A small alanine, exposed on a strand between a leucine and an isoleucine, lies at the heart of this site on MraZ, a transcriptional regulator from Parvularcula. The binder facing it is a helical miniprotein of 68 residues. All structures and binding effects here come from computation, not measurement.

Target: MATVEGQVTERGDLRAAARFTGRFPGKLDTKSRVVIPTEFRQQLVAPEVYAFPSLTEDVLQLGTAEMLADLLEAIAGQDVYDEDRWLIEEEITAGVLRLAIDETGRVSLPKNLREHAKLSGPVGFAGRGRHFILADAAWLEARRLKARQAAGRHAETLRARSLPSVQSGRKS

Starting binder: MEGLSAEEQMDAIWDAFNEVQEEGELTQEHQEVFFEAMERARREGSEAALEFLREESPELLEILEAAQ

The predicted pose of the binder on its target:
Amino acid sequence: MATVEGQVTERGDLRAAARFTGRFPGKLDTKSRVVIPTEFRQQLVAPEVYAFPSLTEDVLQLGTAEMLADLLEAIAGQDVYDEDRWLIEEEITAGVLRLAIDETGRVSLPKNLREHAKLSGPVGFAGRGRHFILADAAWLEARRLKARQAAGRHAETLRARSLPSVQSGRKS
Amino acid sequence: MEGLSAEEQMDAIWDAFNEVQEEGELTQEHQEVFFEAMERARREGSEAALEFLREESPELLEILEAAQ
Repeated sequence: MATVEGQVTERGDLRAAARFTGRFPGKLDTKSRVVIPTEFRQQLVAPEVYAFPSLTEDVLQLGTAEMLADLLEAIAGQDVYDEDRWLIEEEITAGVLRLAIDETGRVSLPKNLREHAKLSGPVGFAGRGRHFILADAAWLEARRLKARQAAGRHAETLRARSLPSVQSGRKS
Repeated sequence: MEGLSAEEQMDAIWDAFNEVQEEGELTQEHQEVFFEAMERARREGSEAALEFLREESPELLEILEAAQ
């Protein structure tokens, strides 16, 4: 970012935001507990995770306090008097819980969260960049297969459109 | 020993906290005290966490024990 010509070097803030990548299997035990993958726990700055029901999917969204604050700020950055924005913000705020993570990496999932995501045994975790999700294992598998089918279609389309090309570059 | 070990007591309290929190019965102060107790359990063990709870918020401890 910064250079001798006046660029700023503060760019590579490697600790700026949690990064959640990968898919990890898990299990909801008989006491309604799950173990957060070590890879995701390493991205949490405190022994806590914020969790809330997805408004559009049968999954739980999980992340840091910073992720939640960023989400609410992004929603508020729209028209603040838009009734849909207020309803969305209210629903997220009312549904979020701050869950304690024990020393073995477990969280106990409250009833309304388990019911929203229809969790009963096999589950999975999937990273989504600045947050991660927890979902029924079958839901995640179906999602993964759907994504692979979509990628296959796009790869096929790109091969069908391959042309000898001049690097159009941007006028560089 | 007639009751639960300190570790078993903290485990039960941890489960109760999440359920009681869902019902909206805990203040923000209760939540902060509980999270400090969890940190003490991590650093100093369950007995220290229980002593912290008894000292800092006997009310919170009563709520969590009653929810079990």

Each variant makes two substitutions in the working design and replaces it only if predicted to bind better. Residues belong to the binder unless marked as the target's.

## Variant 1

Q: D11, on helix 1, forms salt bridges with target R33 and R106. F35, on helix 2, rests against target E48 and R98 to A100. Is D11→K/F35→A predicted to strengthen or weaken the complex?

A: To weaken it greatly, leaving no reliable pose. Lysine probably repels the arginines, while alanine gives up the ring's broad contact. Either could be responsible.

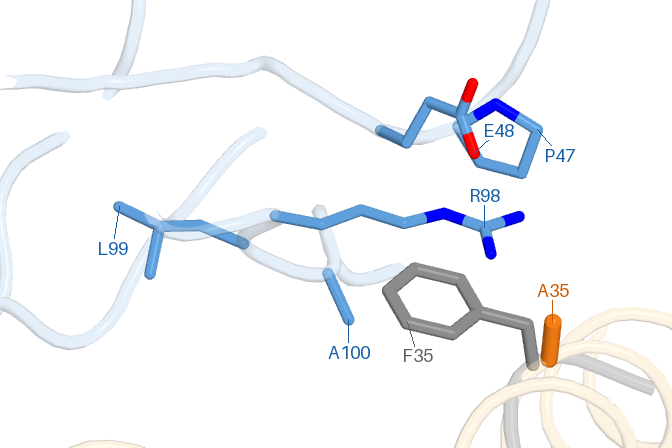
F35→A (old side chain gray, new orange) overlaid on the earlier pose, near target P47, E48 and R98 to A100 (blue). Here and below, any dashes link polar atoms that lie close in one sampled model; the text goes by what most predictions agree on, which may be fewer bonds.

## Variant 2

Q: Q21 lies against target L97 and hydrogen-bonds to the backbone of target R98, whose side chain pairs with E32. Does Q21→N/E32→D make the modelled binder less effective?

A: No, more effective, and it becomes the working design. D32 keeps the salt bridge, N21 only grazes the strand, and N18 gains contact with target L99. Shorter side chains may let the helices settle more comfortably.

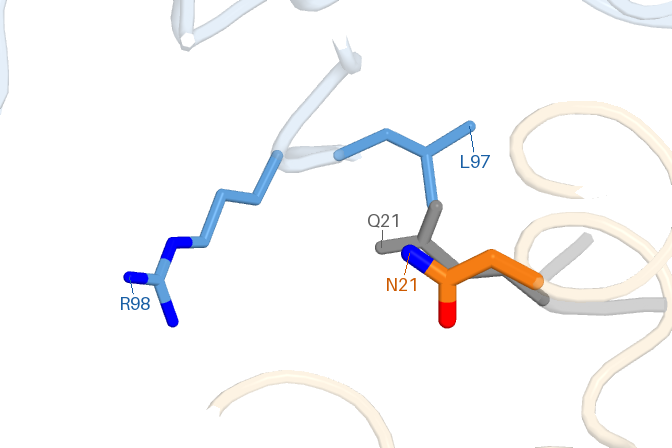
Q21→N beside target L97 and R98.

## Variant 3

Q: F17 leans on target A100, while V33 has no lasting contact. Is F17→Y/V33→I expected to favour or disfavour binding?

A: To disfavour it. Y17 still meets target A100 and I33 stays clear, but M38 and E39 lose contact with target P47. The added bulk may nudge helix 2 away.

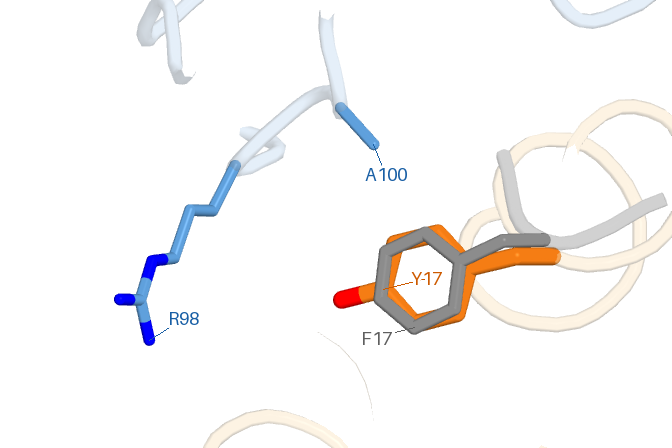
F17→Y beside target R98 and A100.

## Variant 4

Q: N18 hydrogen-bonds to the backbone of target A100 and S108, and M38 touches target P47 and A100. Does N18→W/M38→E strengthen or weaken the modelled complex?

A: It weakens it severely, and no dependable pose emerges. Tryptophan cannot copy the amide's paired bonds, and glutamate brings charge to a nonpolar patch.

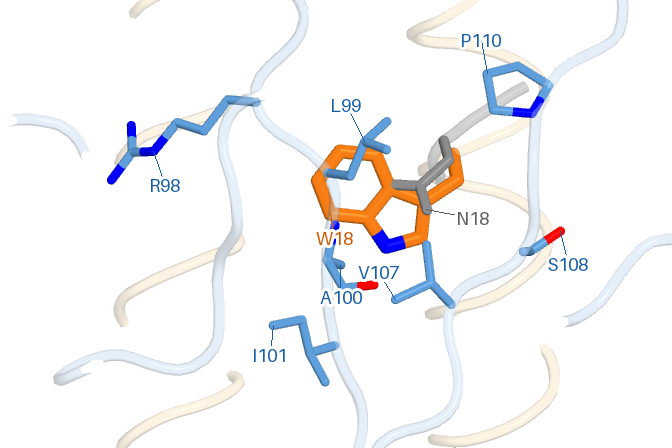
N18→W overlaid on the earlier pose, near target L99, A100 and S108.

## Variant 5

Q: E22 hydrogen-bonds to the backbone of target K111 to L113, and D32 pairs with target R98. Is E22→D/D32→E predicted to make the binder less effective?

A: Yes, far less, with no trustworthy pose. E32 formed a salt bridge in the starting design, so suspicion falls on D22, whose shorter arm may strand its charge near target L97 and P110.

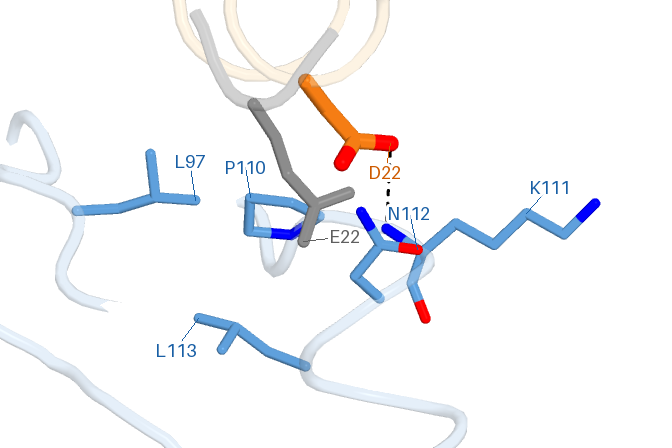
E22→D beside target L97 and P110 to L113.

## Variant 6

Q: N21 brushes target L97 and R98, and F34 brushes target A100. Does N21→D/F34→I favour or disfavour binding in the model?

A: It strongly disfavours it, and the pose becomes uncertain. Such light contacts do not explain the loss, though F34 may help brace the binder's own helices.

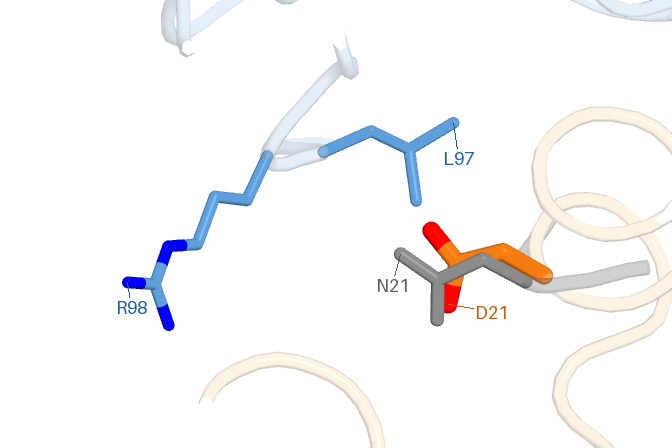
N21→D overlaid on the earlier pose, near target L97 and R98.

## Variant 7

Q: D15 pairs with target R33, and N18 bonds to the target's backbone. Should we expect D15→E/N18→Y to strengthen or weaken the complex?

A: To weaken it sharply, without a reliable pose. Glutamate preserves the charge, so the likelier cause is a bulky ring in the amide's place.

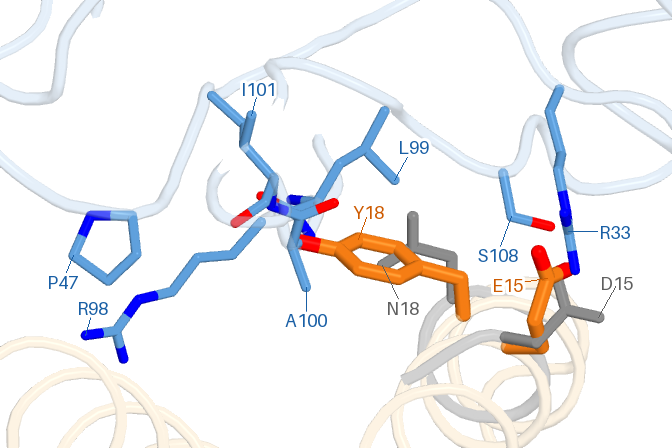
D15→E/N18→Y overlaid on the earlier pose, near target R33, A100 and S108.

## Variant 8

Q: N18 sits against target L99 and P110, while F35 spans target P47, E48 and R98 to A100. Does N18→H/F35→M lower the binder's predicted effectiveness?

A: Yes, greatly, and no convincing pose remains. Histidine spaces its hydrogen-bonding atoms differently from asparagine, and methionine lacks a flat face. Both may contribute.

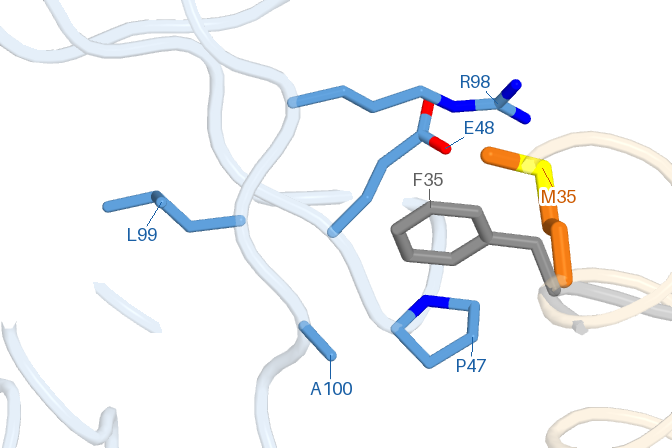
F35→M overlaid on the earlier pose, near target P47, E48 and R98 to A100.

## Variant 9

Q: E19 touches target P110 and bonds to the backbone of target K111. M38 meets target P47 and A100. Is E19→V/M38→A computed to favour or disfavour binding?

A: To disfavour it heavily, with no settled pose. Valine has no hydrogen-bonding side chain and suits helices poorly, but its effect cannot be separated from the alanine's.

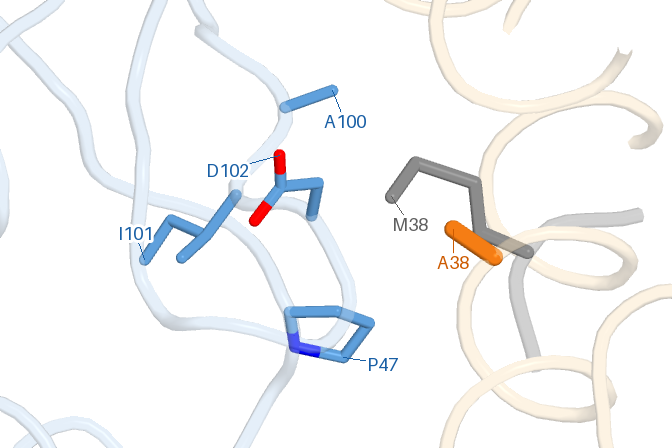
M38→A beside target P47 and A100 to D102.

## Variant 10

Q: F17 contacts target A100, and N18 bonds to that residue's backbone. Does F17→T/N18→D strengthen or weaken the predicted complex?

A: It weakens it greatly, leaving the pose in doubt. Aspartate matches asparagine's size but cannot donate a hydrogen bond to a backbone carbonyl. Threonine probably also covers less nonpolar surface.

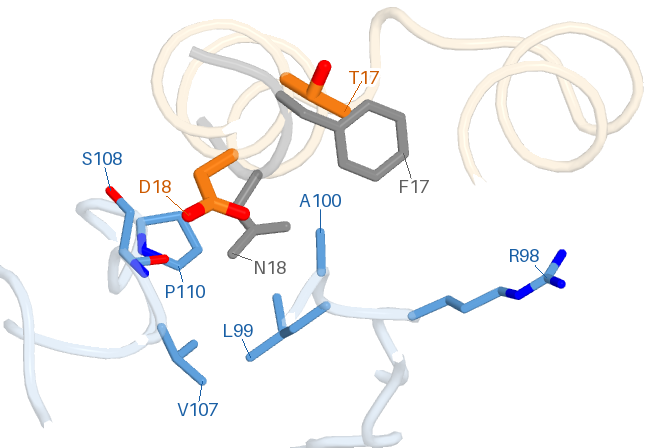
F17→T/N18→D overlaid on the earlier pose, near target L99, A100 and S108.

## Variant 11

Q: E19 and E22 both touch target P110 and bond to the backbone just beyond it. Is E19→Q/E22→A expected to leave the binder less effective?

A: No, more effective, and both substitutions carry forward. Q19 keeps the bond to target K111, while A22 simply rests on target P110. The E22 bonds are evidently dispensable. Shedding charge here may lower the cost of displacing water, and alanine favours a helix.

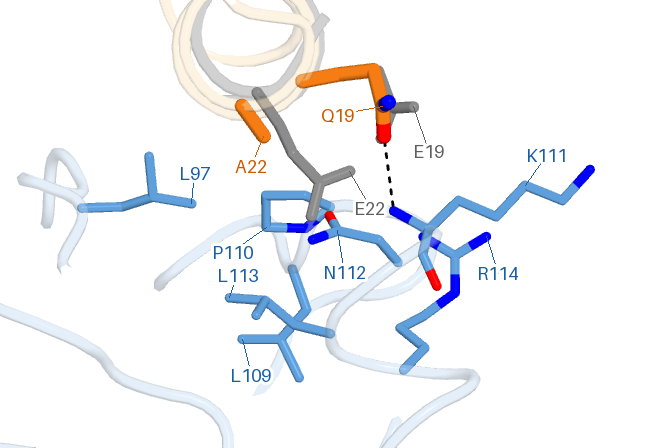
E19→Q/E22→A beside target L97 and P110 to L113.

## Variant 12

Q: W14 lies against target R33, D102, R106 and V107, and M38 against target A100. Does W14→F/M38→A favour or disfavour modelled binding?

A: It strongly favours it, giving a new working design. F14 lies along target A100, I101 and D102, A38 touches target P47, and D15 gains contact with target S108. The two smaller residues may fit the strand better together. M38→A also appeared in variant 9, so its partner or background seems to matter.

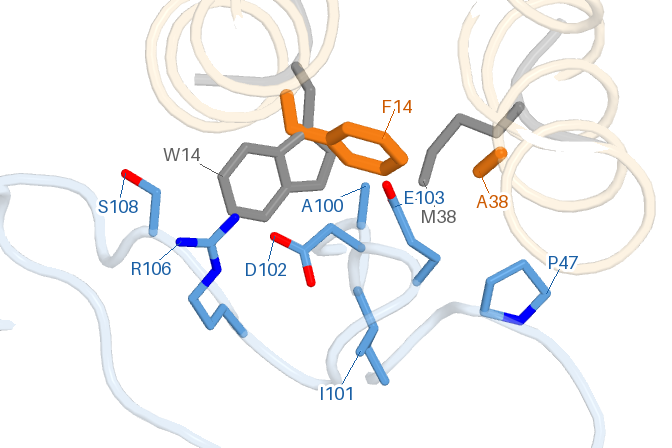
W14→F/M38→A beside target P47, A100 to D102 and R106.

## Variant 13

Q: D15 pairs with target R33, and F35 covers target E48 and R98 to A100. Is D15→R/F35→W predicted to strengthen or weaken the complex?

A: To weaken it. W35 keeps the same partners, but R15 faces the positive charges of target K31 and R33. Repulsion is the likelier cause, even though D11 now pairs with both.

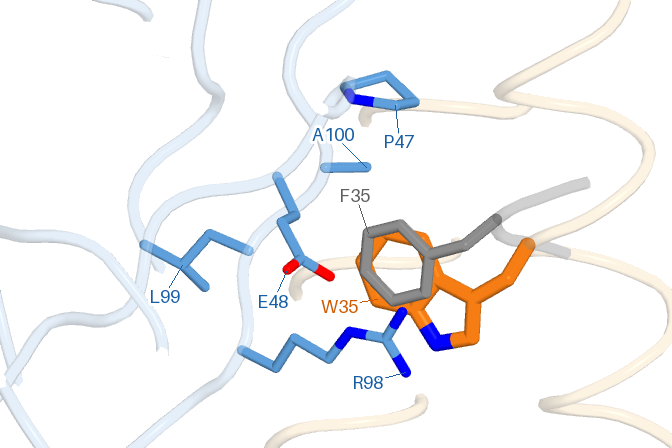
F35→W beside target P47, E48 and R98 to A100.

## Variant 14

Q: F35 reaches target R98 to A100, while R42 skims target R41, V45, P47 and E103. Does F35→L/R42→Q make the binder less effective in the model?

A: Yes, less effective. L35 touches target A46 to E48 but leaves the strand, and Q42 makes only faint contact. Leucine seems unable to span both surfaces as the ring does.

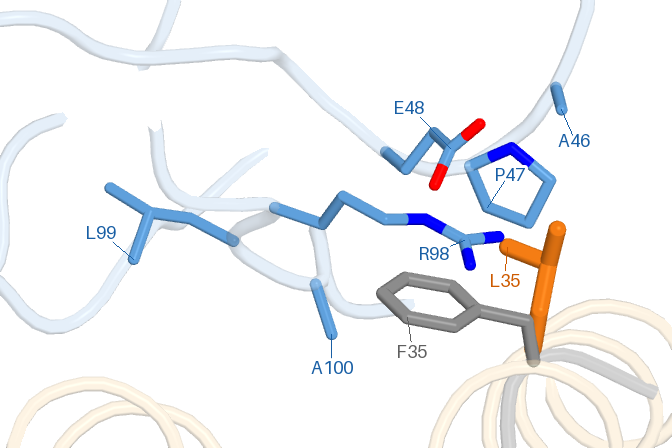
F35→L beside target A46 to E48 and R98 to A100.

## Variant 15

Q: R42 lies near target R41 and E103, and S46, on helix 3, hydrogen-bonds to that glutamate. Is R42→E/S46→E expected to favour or disfavour binding?

A: To disfavour it strongly. E42 gains a salt bridge with target R41, but E46 trades a hydrogen bond for a like charge beside target E103. That repulsion probably outweighs the gain.

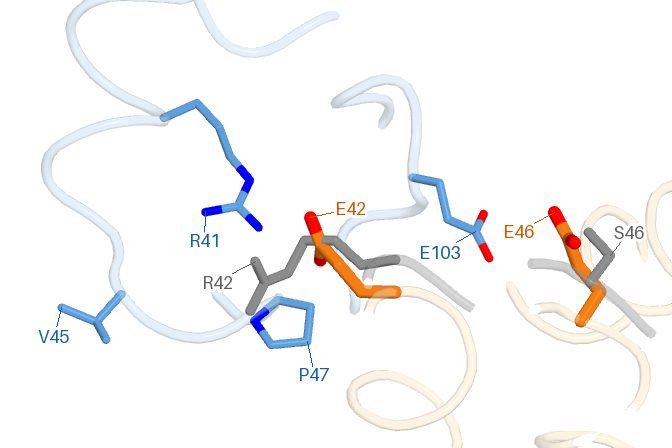
R42→E/S46→E beside target R41, V45, P47 and E103.

## Variant 16

Q: N18 bonds to the backbone of target A100 and S108, and Q19 grazes target P110 and K111. Does N18→D/Q19→E strengthen or weaken the computed complex?

A: It weakens it drastically, and no credible pose is found. Earlier working designs tolerated E19, which points to the lost donor at position 18.

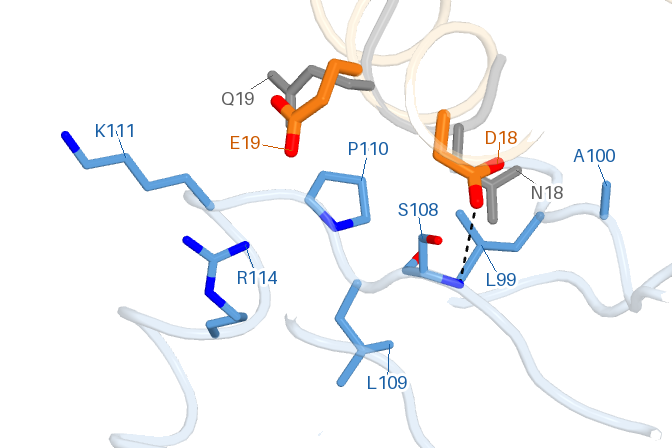
N18→D/Q19→E beside target A100, S108, P110 and K111.

## Variant 17

Q: F35 covers target E48 and R98 to A100, and A38 meets target P47. Is F35→N/A38→R predicted to render the binder less effective?

A: Yes, much less, with no dependable pose. Asparagine offers little nonpolar surface, and arginine probably forces bulk and charge into a close fit.

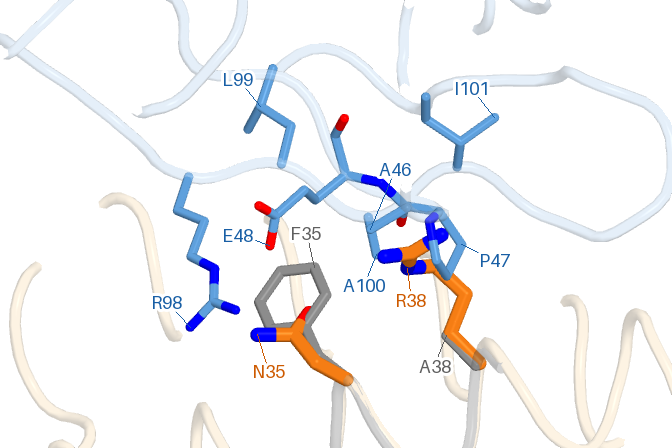
F35→N/A38→R overlaid on the earlier pose, near target P47, E48 and R98 to A100.

## Variant 18

Q: N18 nestles among target L99, A100 and S108, and A38 adjoins target P47. Does N18→R/A38→V favour or disfavour predicted binding?

A: It greatly disfavours it, and the pose is unresolved. Arginine is probably too long to reproduce the backbone bonds, while branched valine may sit awkwardly in the helix.

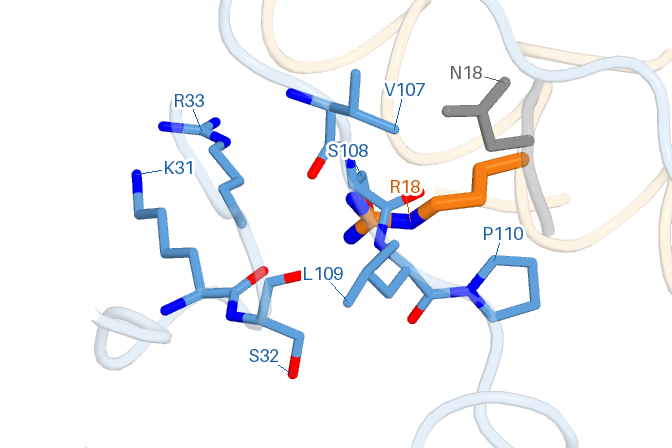
N18→R overlaid on the earlier pose, near target R33, V107, S108 and P110.

## Variant 19

Q: F17 and N18 both contact target A100. Is F17→Y/N18→A expected to strengthen or weaken the complex?

A: To weaken it greatly. The binder shifts to another pose, with Y17 on target T21 and A18 just reaching target T21 and G22. Y17 stayed at the site in variant 3, so losing the amide probably releases the binder.

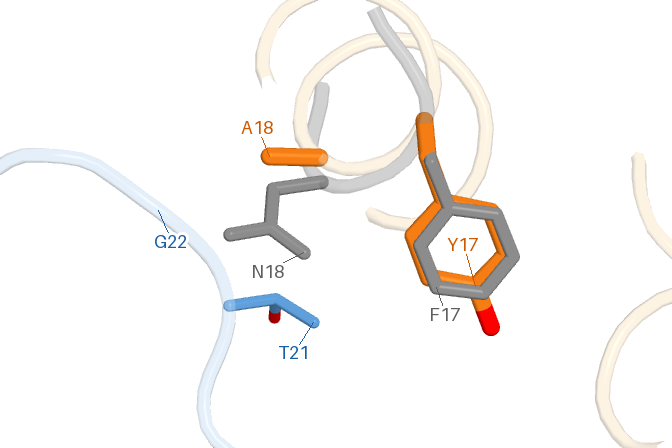
F17→Y/N18→A near target T21 and G22, with the earlier binder overlaid on the variant's pose.

## What the predictions favour

The best design is variant 12, carrying W14→F/E19→Q/Q21→N/E22→A/E32→D/M38→A. It is predicted to bind far better than the starting binder, with a confidently modelled interface.

Final binder: MEGLSAEEQMDAIFDAFNQVNAEGELTQEHQDVFFEAAERARREGSEAALEFLREESPELLEILEAAQ

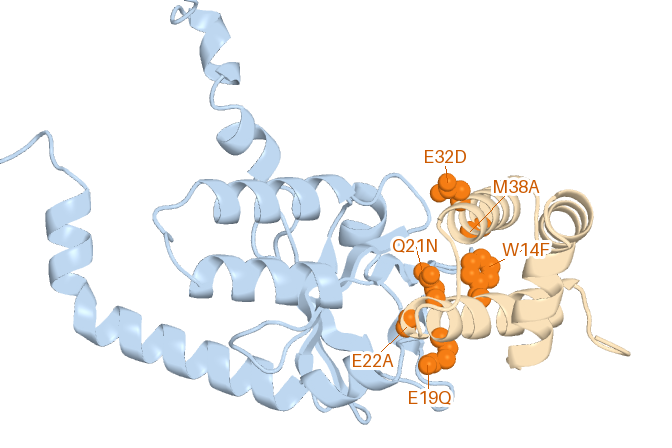
The final complex, with the target pale blue, the binder pale orange and side chains that differ from the start as orange spheres.

Because substitutions come in pairs, each position's role is an inference. The most consistent preference is for N18, whose compact, neutral amide links the backbone of target A100 and S108. Around it, the predictions favour phenylalanines at 14, 17, 34 and 35 covering target A100 and its neighbours, with F35 also reaching target E48.

At the edges, they favour short or neutral residues: A38 against target P47 (alongside F14), A22 against target L97 and P110, Q19 nearby, and N21 at the backbone of target R98. Acidic D11, D15 and D32 suit target R106, R33 and R98 respectively, and S46 offers target E103 a hydrogen bond.

The predictions argue against replacing N18 or F35, putting charge at 38, placing positive residues opposite target R33, or adding more negative charge beside target E103.